User: The target is ferredoxin from the Bacteroidota/Chlorobiota group.

Target sequence: MALMITEECINCGACEPECPNTAIYEGGKNWTLFGETYAPLHDSLYYIVPDKCTECVGFHEEPQCAAVCPVDCCVADPNFPETQEELLAKKDSLEADKK

Starting minibinder: RNFKEFLKEVSEEDRRIIEKTVMFMRERMRDKGYSDEEIDRRINRFFARNSKETMLRVHRSMYEKIFNQ

Predicted starting complex, target first:
Amino acid sequence: MALMITEECINCGACEPECPNTAIYEGGKNWTLFGETYAPLHDSLYYIVPDKCTECVGFHEEPQCAAVCPVDCCVADPNFPETQEELLAKKDSLEADKK
Amino acid sequence: RNFKEFLKEVSEEDRRIIEKTVMFMRERMRDKGYSDEEIDRRINRFFARNSKETMLRVHRSMYEKIFNQ
Repeated sequence: MALMITEECINCGACEPECPNTAIYEGGKNWTLFGETYAPLHDSLYYIVPDKCTECVGFHEEPQCAAVCPVDCCVADPNFPETQEELLAKKDSLEADKK
Repeated sequence: RNFKEFLKEVSEEDRRIIEKTVMFMRERMRDKGYSDEEIDRRINRFFARNSKETMLRVHRSMYEKIFNQ
């Protein structure tokens, strides 16, 4: 699946600029994908959109949101693991949106 | 390099930005119940684990979100 942001988040925003897929949004803000707009996944904390998160596979050796989080609240979602092959396919799909 | 060492390597303008954003981070961690010792440890690790380029980008983005809104 993707990384997730836990309740330990302090809303500093350090993670947002580091996401290569723009998967991280401020709490309460709508998110977008393929020209469509969706309701926020969290009202008051930064959140990661699973459909946009590749765990940085294809970009970096490790998730950059986790690397810059001062409270270590960016963690893997253990309920929906994804293989490296699946994450690379997701990356290719998302590249169509960046155009 | 730790936080104090990092500040010696940046411009005066970036130093002011970073001091304000770090103050915000400390206050938010304090609100979550972190001790001052744990806050210091996390701040120093934060600057030690990331490149200068990354830290400047992150802190400039944080500053705009926190203080220019």

Advisor: All structures and binding effects described here are predicted by computation, not measured in a laboratory.

User: The first mutant is F46M. In the binder's third helix, F46 packs against target V68. What does the swap do?

Advisor: Predicted affinity increases, and this mutant becomes the running best. M46 only grazes target A14 and V68, but binder M25 gains packing on target I10 and C12, while binder R49 loses its salt bridge to target D72. The flexible methionine may let the helices settle more closely than the ring did.

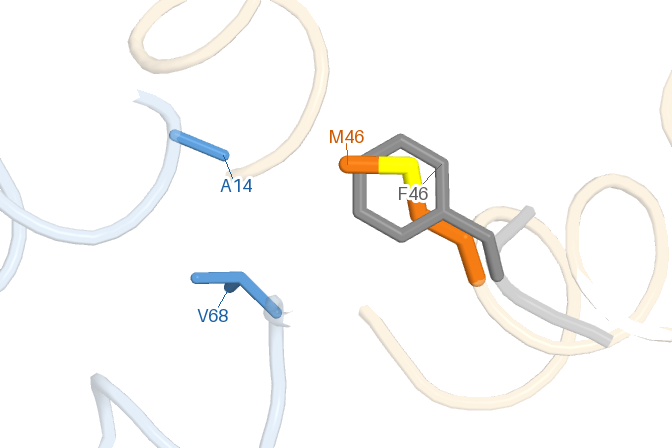
F46M beside target A14 and V68, with the old side chain gray, the new one orange and target residues blue. Only one of the repeated predictions is pictured each time, with dashes for its possible hydrogen bonds; the text follows the consensus of the predictions, so the two can differ.

User: Next is F24L+Y34L+R45Q+R49Y. F24 packs on target C12, the loop residue Y34 on V71 and R49 on A67, while R45 forms a salt bridge with D72.

Advisor: Predicted affinity is lower, so the running best stays. The binder adopts a different pose: L24 has no stable contact, L34 meets target P17, Q45 hydrogen-bonds to the N11 backbone, and Y49 lies against N11 and L45. Losing several original contacts together may explain the shift.

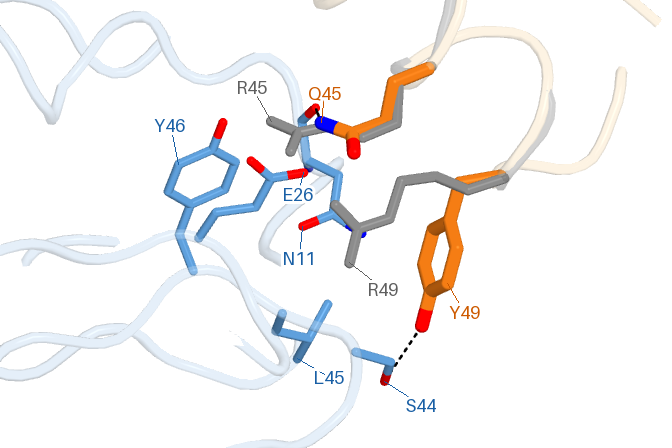
R49Y and R45Q near target N11, E26, L45 and Y46, with the old binder laid onto the new pose.

User: What about R28Q+K65R? R28, in the second helix, packs on target I10 and hydrogen-bonds to its backbone. K65, in the fourth, pairs with target E16 and E26.

Advisor: Predicted affinity is about the same, and neither swap is kept. Q28 retains the packing without the hydrogen bond, binder M29 gains contact with I10, and R65 preserves both salt bridges, as its positive charge would suggest.

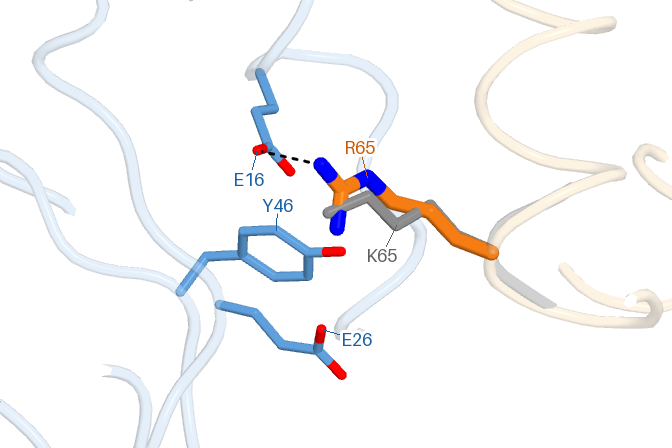
K65R with target E16, E26 and Y46.

User: And V22T, at a second-helix position with no steady target contact?

Advisor: The predicted effect is neutral, so the running best stands. T22 also stays clear of the target. Binder M55 and V58 pick up packing on target V68, without evident benefit.

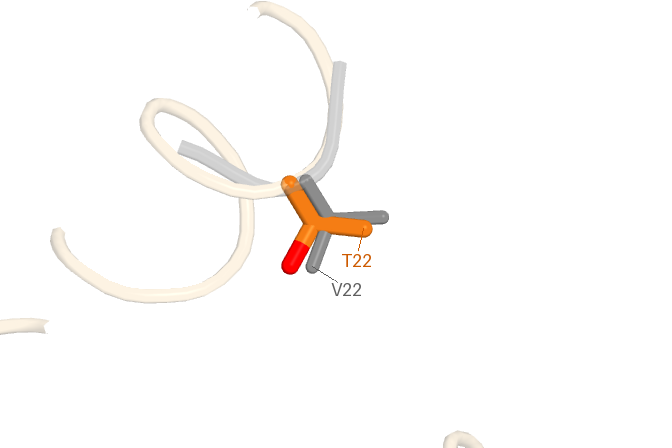
V22T, with no target residue close enough to draw.

User: How does R28Q+S61A+E64R+K65R fare? R28 holds target I10, S61 rests on P17, K65 pairs with E16 and E26, and E64 has no stable partner.

Advisor: Predicted affinity hardly moves, and nothing carries forward. Q28 still packs on I10 and A61 on P17, so the serine hydroxyl seems dispensable. R64 makes no steady contact, while R65 keeps its salt bridges and adds a hydrogen bond to target Y46.

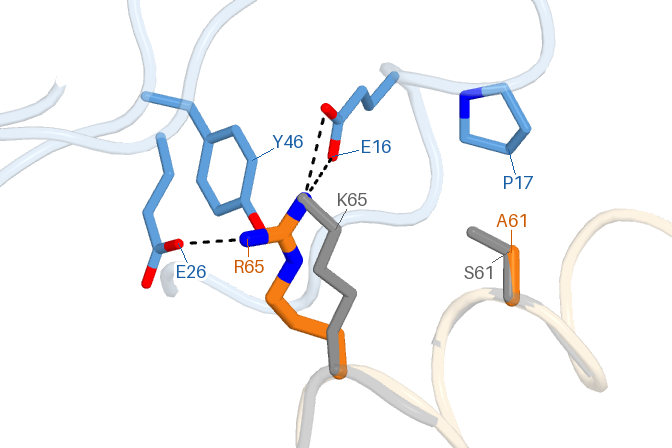
K65R and S61A with target E16, P17, E26 and Y46.

User: Now M25R+K32R+M46Q+K65N. M25 packs on target I10, C12 and P70, and K32 lies against I10 and hydrogen-bonds to the E7 backbone. M46 brushes A14 and V68, and K65 pairs with E16 and E26.

Advisor: This is expected to hurt badly and is dropped. The binder can no longer be placed reliably, so its new contacts are unknown. Putting a charge on a nonpolar patch at 25 and removing one beside the glutamates at 65 are plausible causes, though neither is isolated.

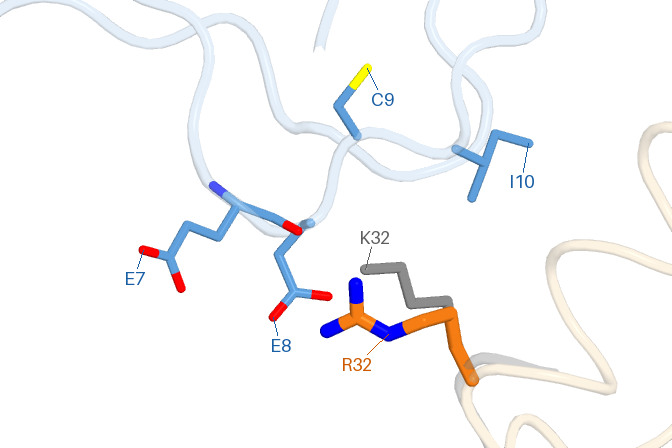
K32R near target E7, E8, C9 and I10, with the mutant laid onto the earlier pose.

User: What does K65R do alone, replacing the lysine that bridges target E16 and E26?

Advisor: It leaves predicted affinity essentially unchanged and is not kept. R65 packs and pairs with E16, but the E26 bridge is absent here. Either positive side chain appears adequate.

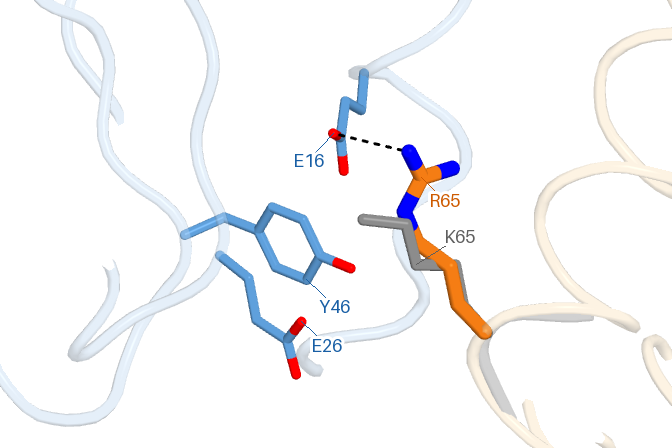
K65R beside target E16, E26 and Y46.

User: And R28Q alone, where the arginine packs on target I10 and bonds to its backbone?

Advisor: The predicted effect is negligible, and the running best remains. Q28 packs on I10, joined by binder M29. The lost hydrogen bond is either unimportant or offset by that packing.

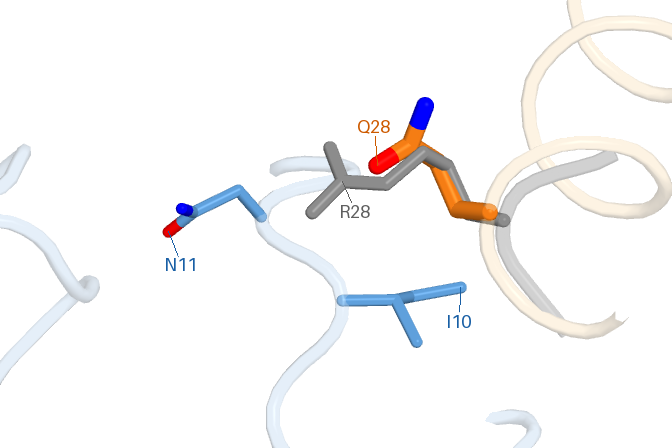
R28Q with target I10 and N11.

User: N44D changes a third-helix residue that has no lasting contact with the target. What happens?

Advisor: Predicted affinity stays level, so the swap is left out. D44 finds no partner either, which probably explains why its charge is tolerated. Binder M25 loses contact with target P70 at no apparent cost.

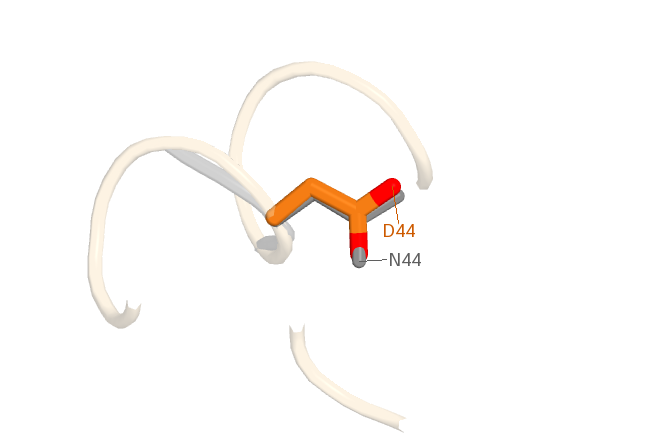
N44D, with no target residue near enough to show.

User: Next comes Y34R+R49A. Y34 rests on target V71, and R49 on target A67.

Advisor: Predicted affinity decreases sharply, and the mutant is set aside. No dependable pose emerges. Arginine may be a poor substitute for an aromatic ring against valine, but the shortened side chain at 49 could also contribute.

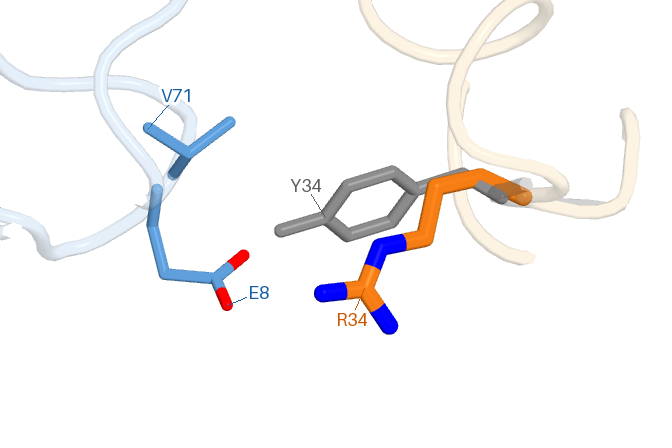
Y34R near target E8 and V71, with the mutant laid onto the earlier pose.

User: What about N44D+K65R, combining the noncontacting N44 with the lysine that pairs with target E16 and E26?

Advisor: Together they are expected neither to help nor to hurt, and are not kept. D44 remains unpaired and R65 bridges only E16. Binder M29 gains target I10 while M25 loses P70. The result matches each swap alone.

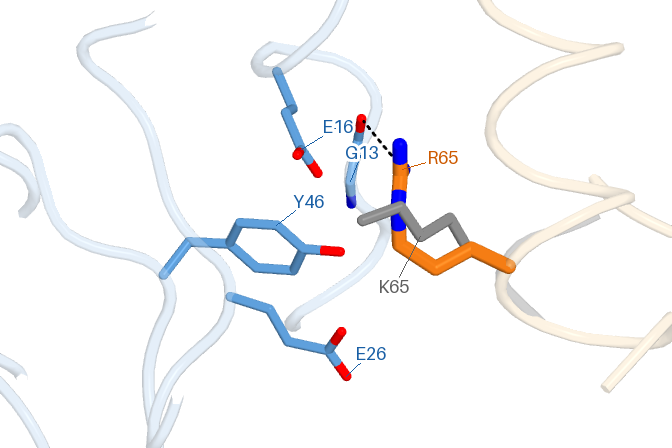
K65R with target G13, E16, E26 and Y46.

User: Consider V22T+R28Q+E64R+N68L. Of these residues, only R28 steadily touches the target, through packing and a backbone hydrogen bond at I10.

Advisor: The predicted effect is positive, and all four swaps enter the running best. Q28 and binder M29 pack on I10, while T22, R64 and L68 make no steady contact. Binder F24 loses target C12, and M25 loses P70. These contacts do not explain the gain. N68L is the only swap not already seen in a neutral mutant, but the combination could be what matters.

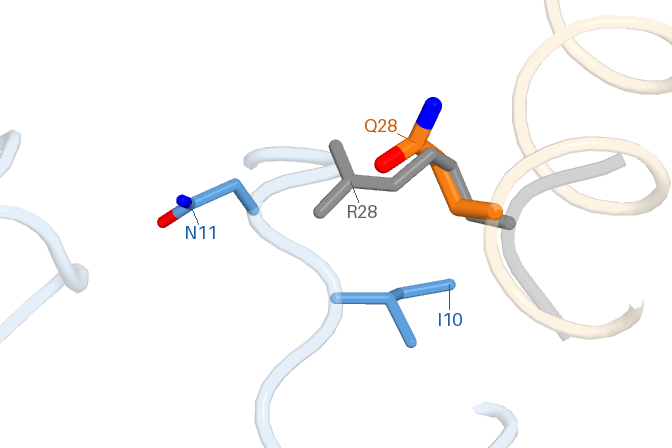
R28Q beside target I10 and N11.

User: How about R42Y+V58K? In the third helix, R42 pairs with target D72 and hydrogen-bonds to the P70 backbone. In the fourth, V58 packs on A14 and E18.

Advisor: Predicted affinity is much lower, with no trustworthy pose, so the running best holds. Tyrosine cannot replace the salt bridge, and a long, charged lysine may not fit where valine sat, even with E18 nearby. Either could be responsible.

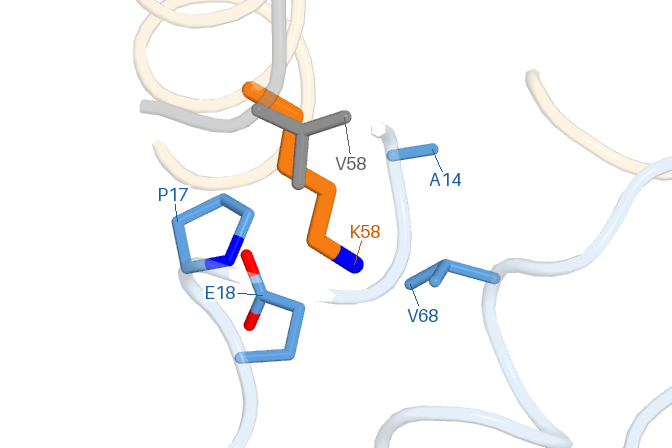
V58K with target A14, P17, E18 and V68.

User: R57Q+M62F changes the fourth helix. R57 forms a salt bridge with target E18, and M62 lies across C12, G13 and A14.

Advisor: The predicted effect is strongly negative, and the pair is discarded. The binder's placement becomes uncertain. Glutamine removes the charge facing E18, and a rigid ring may fit the target loop less well than methionine, though their shares cannot be separated.

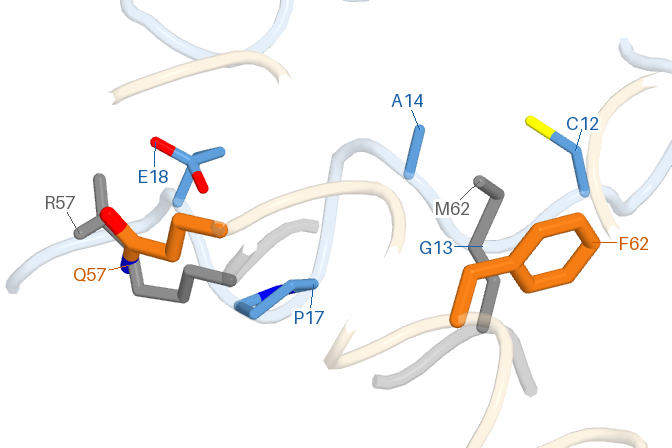
M62F and R57Q with target C12, G13, A14, P17 and E18.

User: What does F3Y+R49E do? F3, in the first helix, has no steady target contact. R49 currently packs on target A67 and hydrogen-bonds to the backbones of A66 and A67.

Advisor: Predicted affinity is higher, making this the running best. Neither Y3 nor E49 steadily touches the target, but binder F24 regains C12 and M25 regains P70. Better seating of the second helix may be the reason, though neither swap can take sole credit. R49 appears dispensable here, which points tentatively to Y34R in the earlier Y34R+R49A loss.

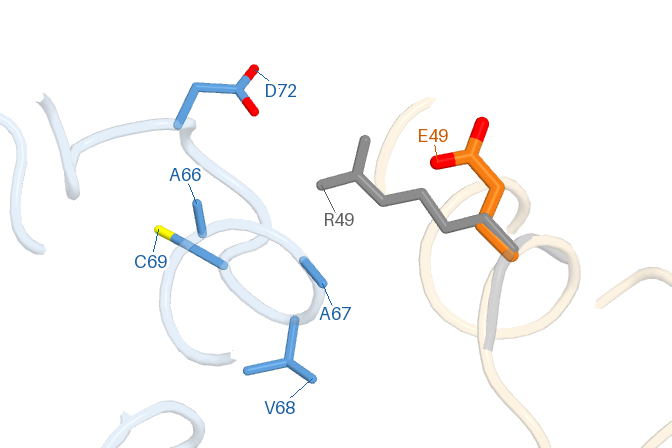
R49E near target A66, A67, V68, C69 and D72.

User: And M25I, where methionine packs on target I10, C12 and P70?

Advisor: Predicted affinity is similar, so M25 stays. I25 keeps I10 and P70 but misses C12, and binder M62 loses target G13. A different hydrophobic side chain seems sufficient.

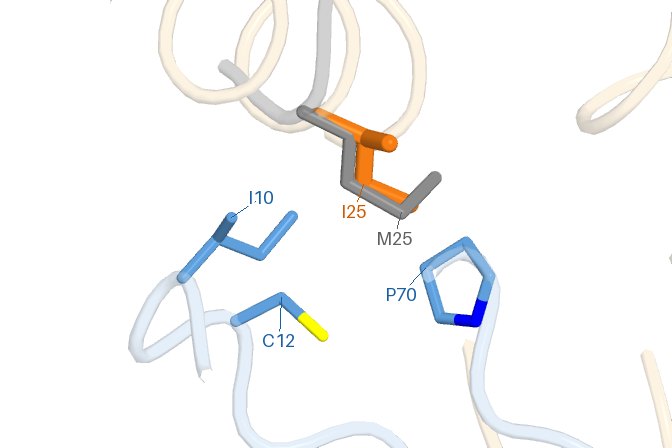
M25I with target I10, C12 and P70.

User: What about M25E+K32R? M25 covers that same patch, and K32 packs on target I10 and bonds to the E7 backbone.

Advisor: Predicted affinity decreases steeply, no reliable pose is found, and the running best is unchanged. Both mutants with a charge at 25 fare badly while isoleucine is tolerated, suggesting that this position needs to be nonpolar. Both also carry K32R, however, so that swap cannot be cleared.

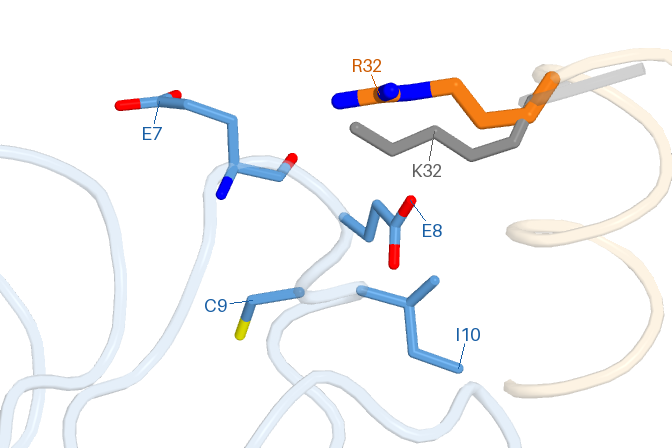
K32R beside target E7, E8, C9 and I10, with the mutant laid onto the earlier pose.

User: Which design is best overall, and what does this target want?

Advisor: The best carries F3Y+V22T+R28Q+F46M+R49E+E64R+N68L. Its predicted affinity is much higher than the starting design's, and its interface is confidently modelled.

Final sequence: RNYKEFLKEVSEEDRRIIEKTTMFMREQMRDKGYSDEEIDRRINRMFAENSKETMLRVHRSMYRKIFLQ

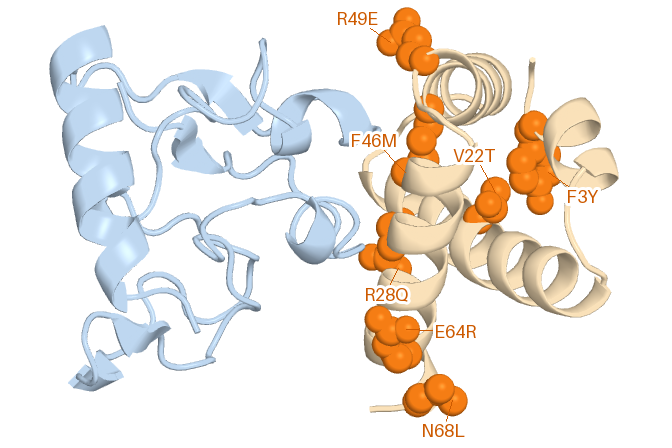
The final complex, with the target pale blue, the binder pale orange and the side chains that differ from the start as orange spheres.

The predictions favor nonpolar packing on the target's loops: binder F24, M25, M29 and Y34 over target I10, C12, P70 and V71, and binder V58 and M62 around target A14. Isoleucine also serves at 25, and methionine is preferred to phenylalanine at 46.

They also favor keeping positive side chains opposite the target's acidic ones: binder R42 and R45 at D72, R57 at E18, and lysine or arginine at 65 near E16 and E26. Binder K32 and N50 add hydrogen bonds to the backbones of target E7 and A67, while positions 28 and 49 need not be arginine.

The predictions argue against charges at binder positions 25, 34 and 58, a ring at 62, and removing the salt bridges at 42, 45, 57 or 65. Each of these warnings comes from combined swaps, so the individual costs remain uncertain.